# Mutational analysis of a minibinder against a RelE family toxin

The starting design is a 65-residue minibinder that lays three strands and the edge of a helix against its target, a bacterial RelE family toxin from a type II toxin-antitoxin system. All structures and binding outcomes described here come from computation, not from measurement.

Target sequence: MYNLKFKQSVAKDLKKIGREEGEKILKAIKEKLLPDPSCGKGLKGNLAAIWSFRTGDYRVLYTFNDSELVVLVLRIGHRREVYER

Starting design: QEEEEYEEARRELERLNPDAFREARRRYGDRFRAMAWRVGDEVWFFLTDPDGNLPEVITAPNPNQ

Backbone model:
Amino acid sequence: MYNLKFKQSVAKDLKKIGREEGEKILKAIKEKLLPDPSCGKGLKGNLAAIWSFRTGDYRVLYTFNDSELVVLVLRIGHRREVYER
Amino acid sequence: QEEEEYEEARRELERLNPDAFREARRRYGDRFRAMAWRVGDEVWFFLTDPDGNLPEVITAPNPNQ
Repeated sequence: MYNLKFKQSVAKDLKKIGREEGEKILKAIKEKLLPDPSCGKGLKGNLAAIWSFRTGDYRVLYTFNDSELVVLVLRIGHRREVYER
Repeated sequence: QEEEEYEEARRELERLNPDAFREARRRYGDRFRAMAWRVGDEVWFFLTDPDGNLPEVITAPNPNQ
């Protein structure tokens, strides 16, 4: 079972997205991403092994580590904006 | 207003997970900020201190489900 962690910026990301959509995204993370972090798509050419999980028009950028059993969410944002930094 | 939202989240955290509430006050002070998100059968609390430092996430059962 993976433990879920968030980078500090994610709280601001969720506030910008809004309550209704933010709660849907967090539910998708809880129900789909956390049980199987390999369900996303590994981003090409990334040394940190950053992955992207799609839910509606939003993307969840994350890493995960089987040794520590941690999923770390780095950013959440609209598909057009999330890859900026 | 944001302050009312933070105050409501702190009250909800105290009600739903009093041990975590007391620990948050001990670690971050009486004025810690929280935002509550309803995630299925849980409520997730994103915590920050008044200076907006690193958030911590605490979960609790959602009594409305």

The binder's W37, V39, W44, F46 and V57 cover a hydrophobic surface that includes the target's L4, F6, L14 and L26. Around it, the binder's E2 and E5 pair with target K15 and R19, and its D41 and E42 with target K30. Each trial mutates the parent sequence, meaning the best design up to that point, and is compared with it.

## 1. E5F and D41E

E5, in the first helix, forms a salt bridge with target R19, and the loop residue D41 forms one with target K30. With both mutated, the modelled interaction gets weaker, and the parent sequence stays. F5 rests against the arginine, while E41 finds no steady partner. The lost charge pairs probably outweigh the new packing.

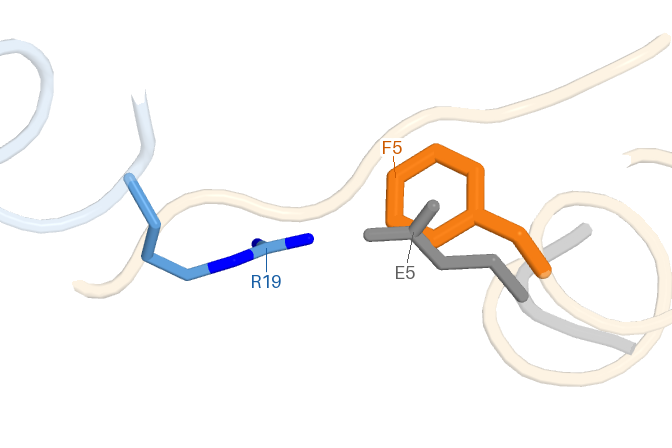
E5F beside target R19, with the old side chain gray, the new one orange and target residues blue. Dashes in these pictures mark polar contacts in a single prediction; only those that persist from model to model count as bonds in the text.

## 2. A34I, W37F and L54M

On the first strand, A34 has no steady target contact, whereas W37 spreads across target L14, K15, G18, R19, G22, E23 and L26. The loop residue L54 grazes target Q8. The modelled interaction gets stronger, and all three mutations are carried forward.

F37 keeps most of the tryptophan's footprint, giving up target K15 and G18, while I34 and M54 add no contacts. The binder's Y6 now hydrogen-bonds to target K15 and its M35 meets target A11, although A36 loses a backbone hydrogen bond to target R19. The smaller ring may let the binder settle differently, but no mutation is isolated.

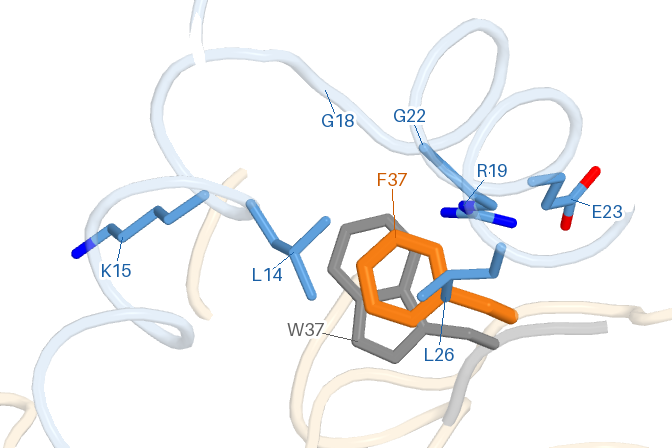
W37F among target L14, K15, G18, R19, G22, E23 and L26.

## 3. P55L

P55, on the third strand, lies against target K7 and Q8. Leucine makes the modelled interaction stronger and joins the parent sequence. L55 has no steady target contact, but its neighbour M54 now packs against target F6 and Q8 and forms a backbone-to-backbone hydrogen bond with the latter. Removing proline's rigid ring plausibly frees this segment to align with the target.

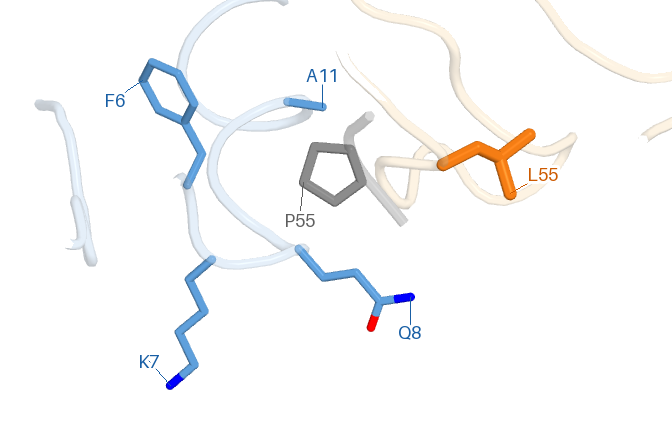
P55L near target F6, K7, Q8 and A11.

## 4. F46L and G52E

F46, on the second strand, contacts target F6, L14 and L26, and the loop residue G52 skims target A11 and K12. The pair weakens the modelled interaction and is dropped. L46 only brushes target L14, and E52 only target Q8. The loop shifts, replacing M54's backbone bond to target Q8 with bonds from D49 and N53. Leucine may underfill the hydrophobic patch, though the rearranged loop could also contribute.

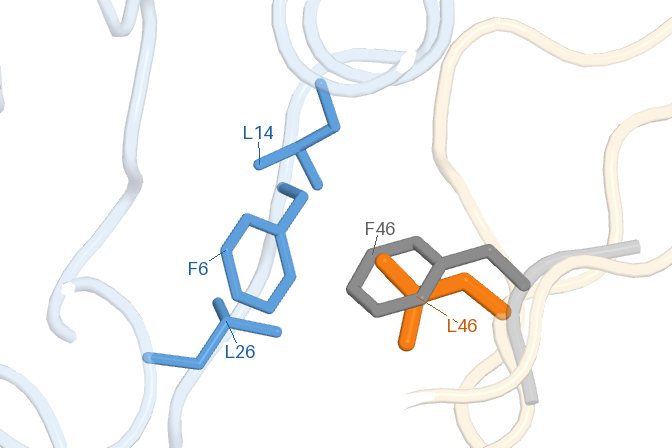
F46L with target F6, L14 and L26.

## 5. V43I and M54L

V43, on the second strand, has no steady target contact. M54 touches target F6, Q8 and A11 and bonds to the backbone of that glutamine. A stronger modelled interaction results, so both mutations are kept, returning position 54 to leucine. The contacts stay the same and do not explain the gain. Better packing within the binder or a less flexible side chain at 54 might be responsible.

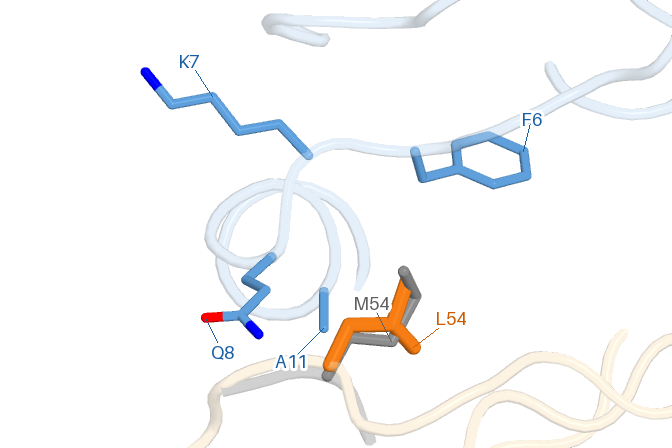
M54L beside target F6, K7, Q8 and A11.

## 6. M35S, E42F and G52Y

M35, on the first strand, lies against target A11 and K15; E42, on the second, pairs with target K30; and G52 skims target Q8, A11 and K12. The modelled interaction gets weaker, and none is retained. Y52 reaches target K12 and K15, but S35 loses its contacts, F42 hardly meets target K30, and Y6's hydrogen bond disappears. The added ring apparently cannot repay these losses.

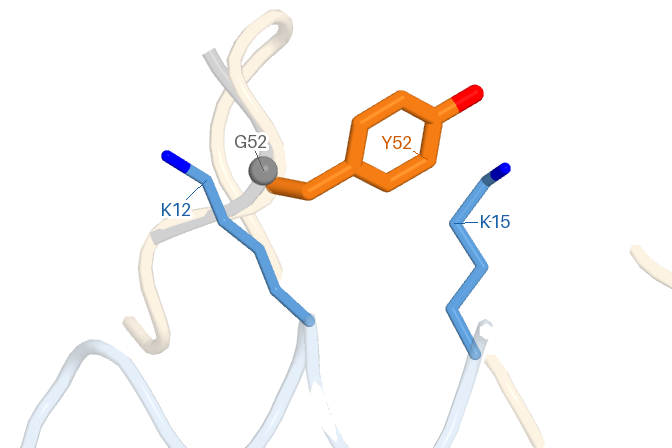
G52Y with target K12 and K15.

## 7. F37Y, D41E and F46H

F37 covers target L14, R19, G22, E23 and L26, D41 pairs with target K30, and F46 fills the neighbouring hydrophobic patch. These mutations give a weaker modelled interaction and are discarded. Y37 keeps most contacts, but E41 loses the salt bridge, H46 only grazes the target leucines, and M35 disengages. More polar rings may suit this greasy surface poorly.

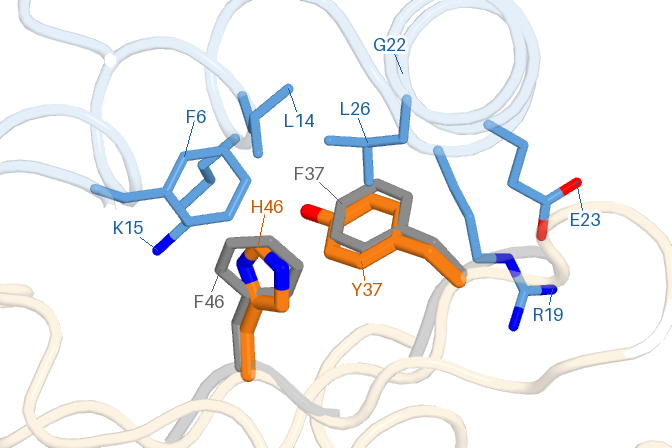
F37Y and F46H with target F6, L14, K15, R19, G22, E23 and L26.

## 8. G52F and L54H

G52 lies lightly on the target, while L54 anchors the loop at target F6, Q8 and A11. Here the modelled interaction weakens, leaving the parent sequence unchanged. F52 contacts target A11, K12 and K15, but H54 loses both the packing and the backbone bond. The binder's T48 and L55 move in, seemingly without making up for the lost anchor.

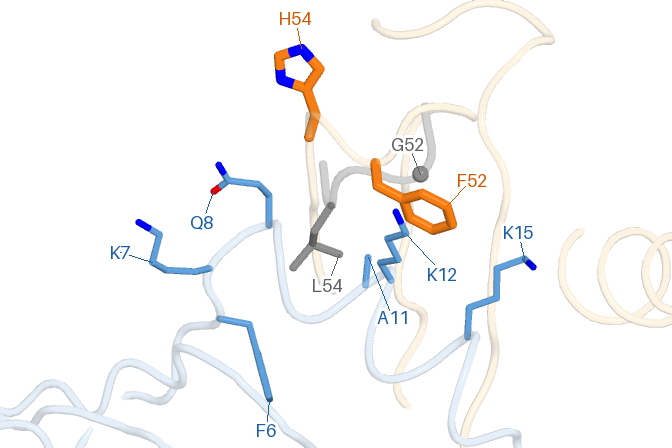
G52F and L54H with target F6, K7, Q8, A11, K12 and K15.

## 9. F46R and V57I

F46 and the third-strand residue V57 both touch target F6, with F46 also reaching target L14 and L26. The modelled interaction becomes far weaker, and the pair is rejected. The variant cannot be placed reliably, so its contacts are unknown. Burying arginine's charge among hydrophobic residues is the likelier cause, although V57I is not tested alone.

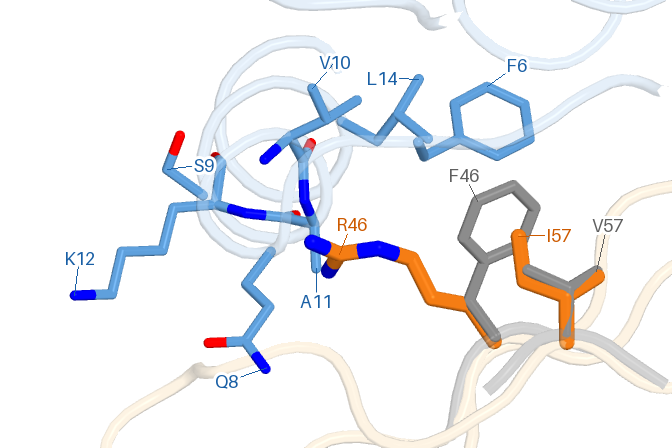
F46R and V57I laid onto the parent's pose, near target F6, Q8, A11 and L14.

## 10. R38I and E42R

R38, on the first strand, hydrogen-bonds through its backbone to target E23, and E42 pairs with target K30. Together the mutations leave a much weaker modelled interaction and are not kept. No dependable binding arrangement emerges. Reversing the charge at 42 probably turns attraction to the lysine into repulsion, but R38I may share the cost.

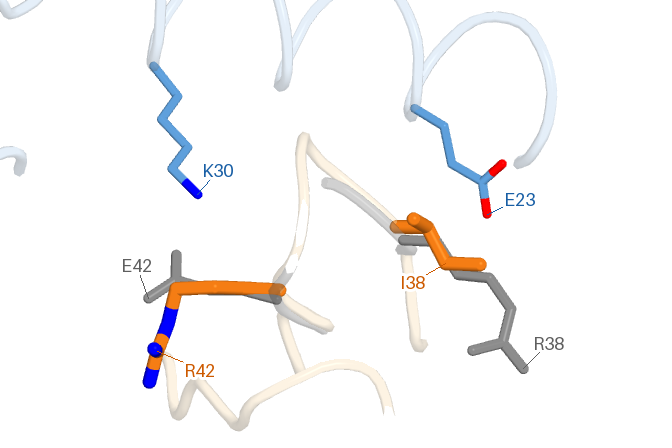
R38I and E42R laid onto the parent's pose, with target E23 and K30.

## 11. R38M, D41S and F46M

R38 bonds to target E23, D41 pairs with target K30, and F46 contacts target F6, L14 and L26. The parent sequence stands, as the modelled interaction gets weaker. M38 preserves the backbone bond and M46 reaches the same partners, but S41 cannot form a salt bridge. That loss may explain the result, as may replacing a rigid ring with a flexible chain.

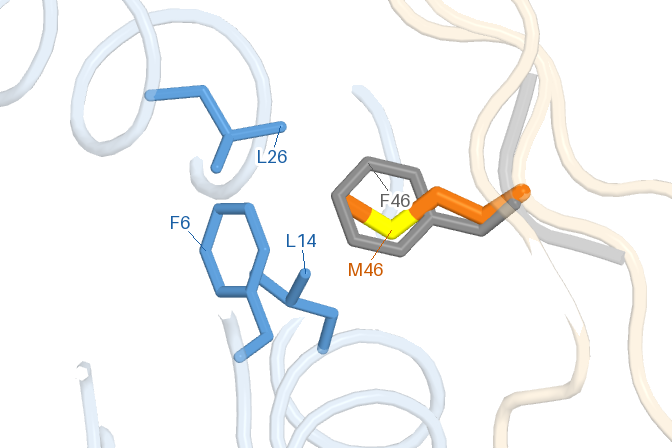
F46M with target F6, L14 and L26.

## 12. D51E

The loop residue D51 makes only glancing contact with target K12. With glutamate, the modelled interaction is essentially unchanged, and aspartate stays. E51 is just as peripheral, suggesting that extra length alone does not create a charge pair here.

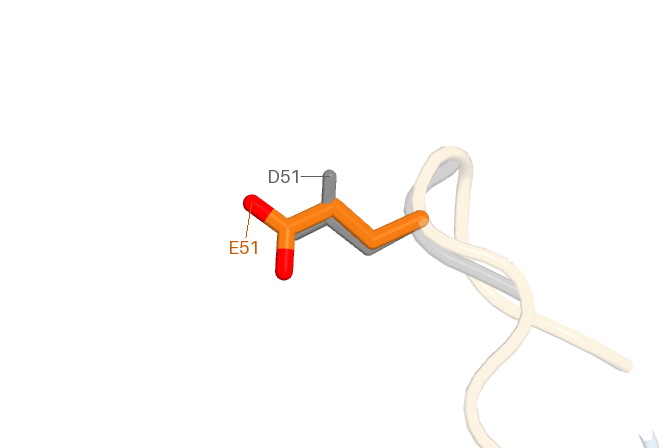
D51E, with no target residue close enough to be drawn.

## 13. F37N and D51N

F37 spans the target surface from L14 to L26, while D51 grazes target K12. The modelled interaction comes out weaker, and both mutations are dropped. N37 retains only target E23 and L26. N51 and N53 gain hydrogen bonds to target K12, but Y6 loses its bond to target K15. Peripheral polar contacts seem a poor substitute for aromatic coverage.

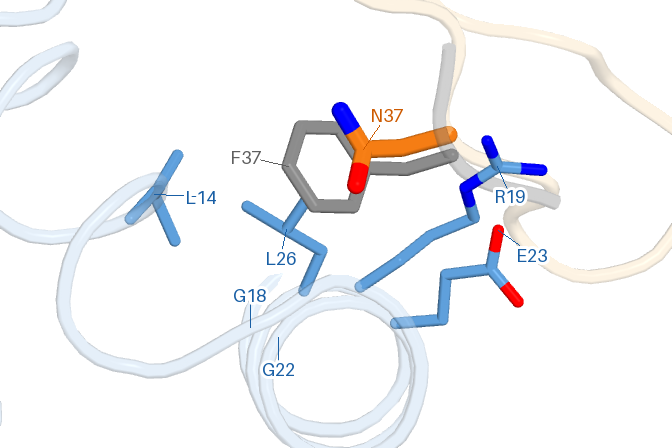
F37N among target L14, G18, R19, G22, E23 and L26.

## 14. R10I, E42T and W44I

R10, in the first helix, has no steady target contact. E42 pairs with target K30, and W44, on the second strand, lies against target L4, L26 and K30. A weaker modelled interaction rules out this set. T42 keeps a hydrogen bond to the lysine, but I44 loses steady contact, probably because it is too short. New salt bridges from the binder's E5 and E8 to target R19 do not compensate.

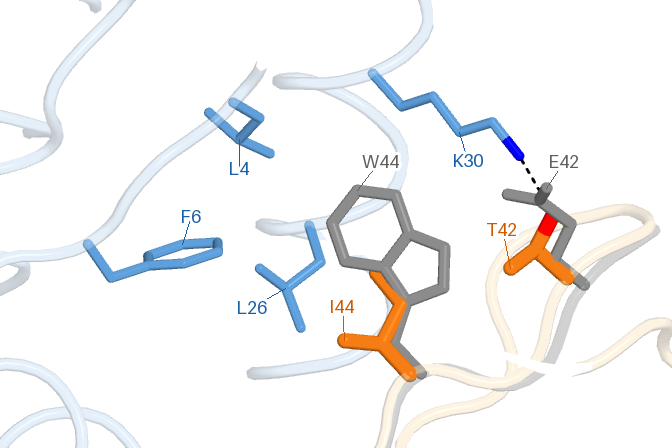
W44I and E42T with target L4, F6, L26 and K30.

## 15. L54F

L54 nestles against target F6, Q8 and A11. Phenylalanine makes the modelled interaction far weaker and is rejected. F54 keeps the backbone bond and loses only its contact with target A11, which hardly accounts for so large a drop. The site may fit a nonaromatic chain better than a broad, rigid ring.

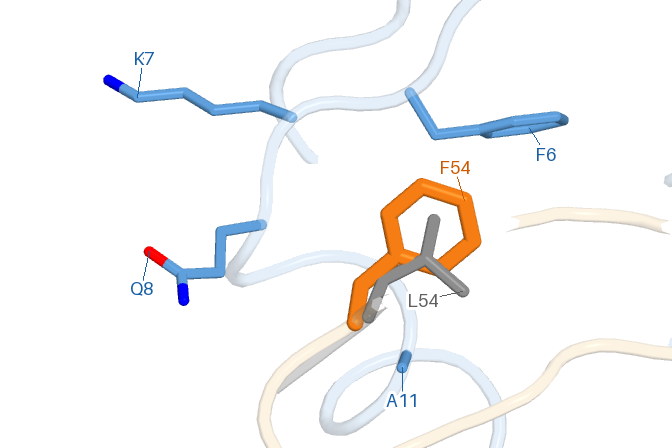
L54F beside target F6, K7, Q8 and A11.

## 16. A36R

A36, on the first strand, brushes target R19 and E23. The modelled interaction holds about level, so alanine remains. R36 brings a positive charge near target R19, while the binder's E5 regains its salt bridge to that residue. The two effects may cancel.

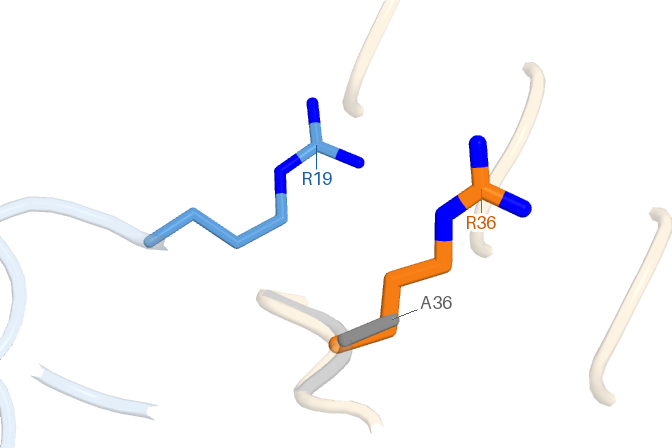
A36R beside target R19.

## 17. R22E and G40D

The binder's R22, in its second helix, has no steady target contact, and the loop residue G40 grazes target K27. The modelled interaction weakens sharply, and neither mutation is kept. D40 pairs with target K27 but also approaches target E31. The binder's R38 moves near target R19, and V57 leaves target F6. Like-charge repulsion or a turn strained without glycine could be responsible, and an indirect effect of R22E cannot be excluded.

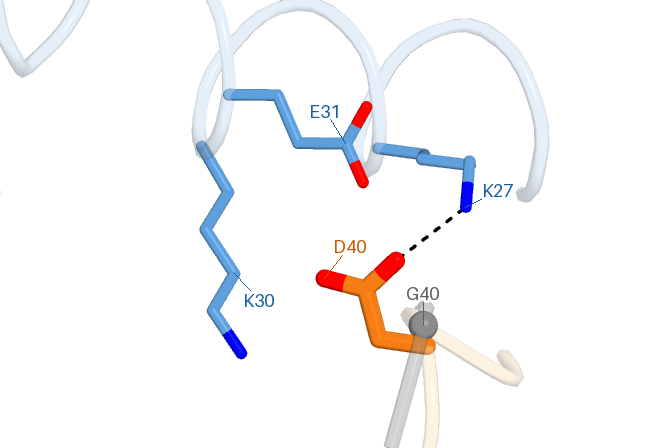
G40D with target K27, K30 and E31.

## 18. R38Q and F46R

R38 supplies the backbone bond to target E23, and F46 sits among target F6, L14 and L26. The outcome is a far weaker modelled interaction, and the parent sequence is retained. No trustworthy placement is found. F46R is shared with trial 9, which strengthens the inference that this patch resists a buried charge.

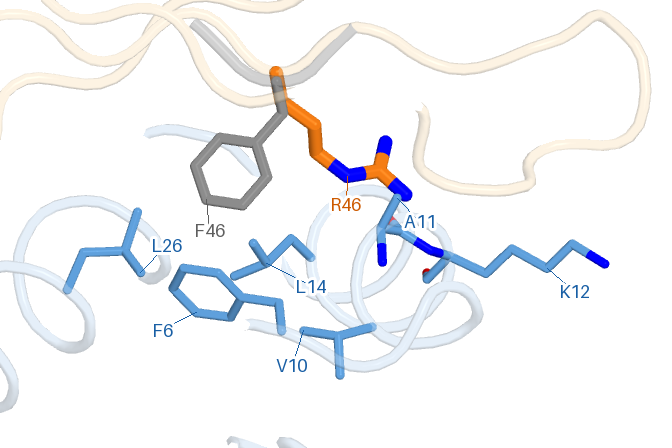
F46R laid onto the parent's pose, near target F6, A11, L14 and L26.

## 19. V39S, G52Y and L54Q

V39, on the first strand, contacts target L26, K27 and K30; G52 skims the surface; and L54 holds the loop against target F6, Q8 and A11. The modelled interaction gets much weaker, and the set is discarded. S39 retains only faint contact, W44 loses target L26 and K30, and Q54 gives up the backbone bond. Y52 gains packing, but polar substitutions appear to loosen both ends of the interface.

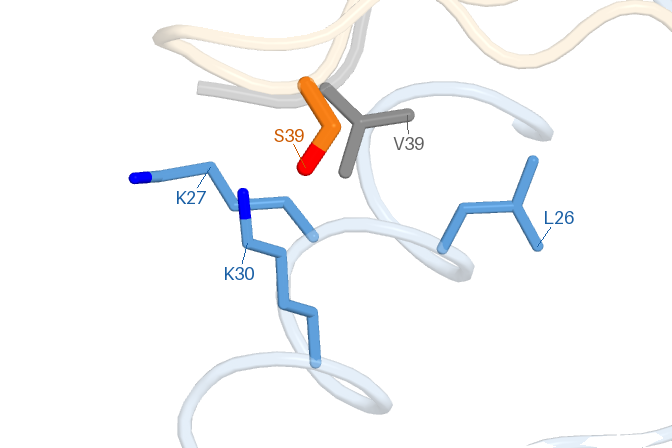
V39S with target L26, K27 and K30.

## The best design

The best design comes from trial 5 and differs from the start by A34I, W37F, V43I and P55L. Its modelled interaction is far stronger than the starting design's, and its interface is predicted with confidence.

Final sequence: QEEEEYEEARRELERLNPDAFREARRRYGDRFRIMAFRVGDEIWFFLTDPDGNLLEVITAPNPNQ

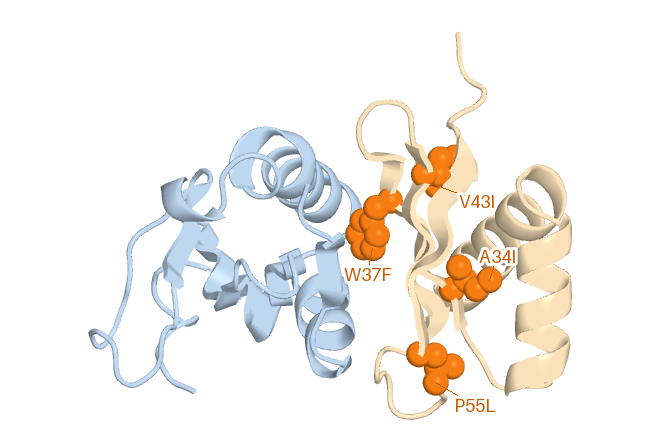
The final complex, with the target pale blue, the binder pale orange and side chains that differ from the start as orange spheres.

## What the target wants from a binder

The predictions favor a continuous hydrophobic face over target L4, F6, L14 and L26, with phenylalanine at binder positions 37 and 46, tryptophan at 44, and support from M35, V39 and V57. They favor leucine at 54, with its backbone bonded to target Q8, and leucine over proline at 55. At the rim, D41 and E42 meet target K30, E2 and Y6 meet target K15, and the backbone at 38 bonds to target E23.

The predictions disfavor phenylalanine at 54. With less certainty, because the mutations came in combination, they also disfavor arginine at 42 or 46, smaller or more polar side chains on the hydrophobic face, and replacing G40 or G52. New peripheral contacts repeatedly fail to repay lost central ones, so the predictions favor preserving the hydrophobic face and its flanking charge pairs first.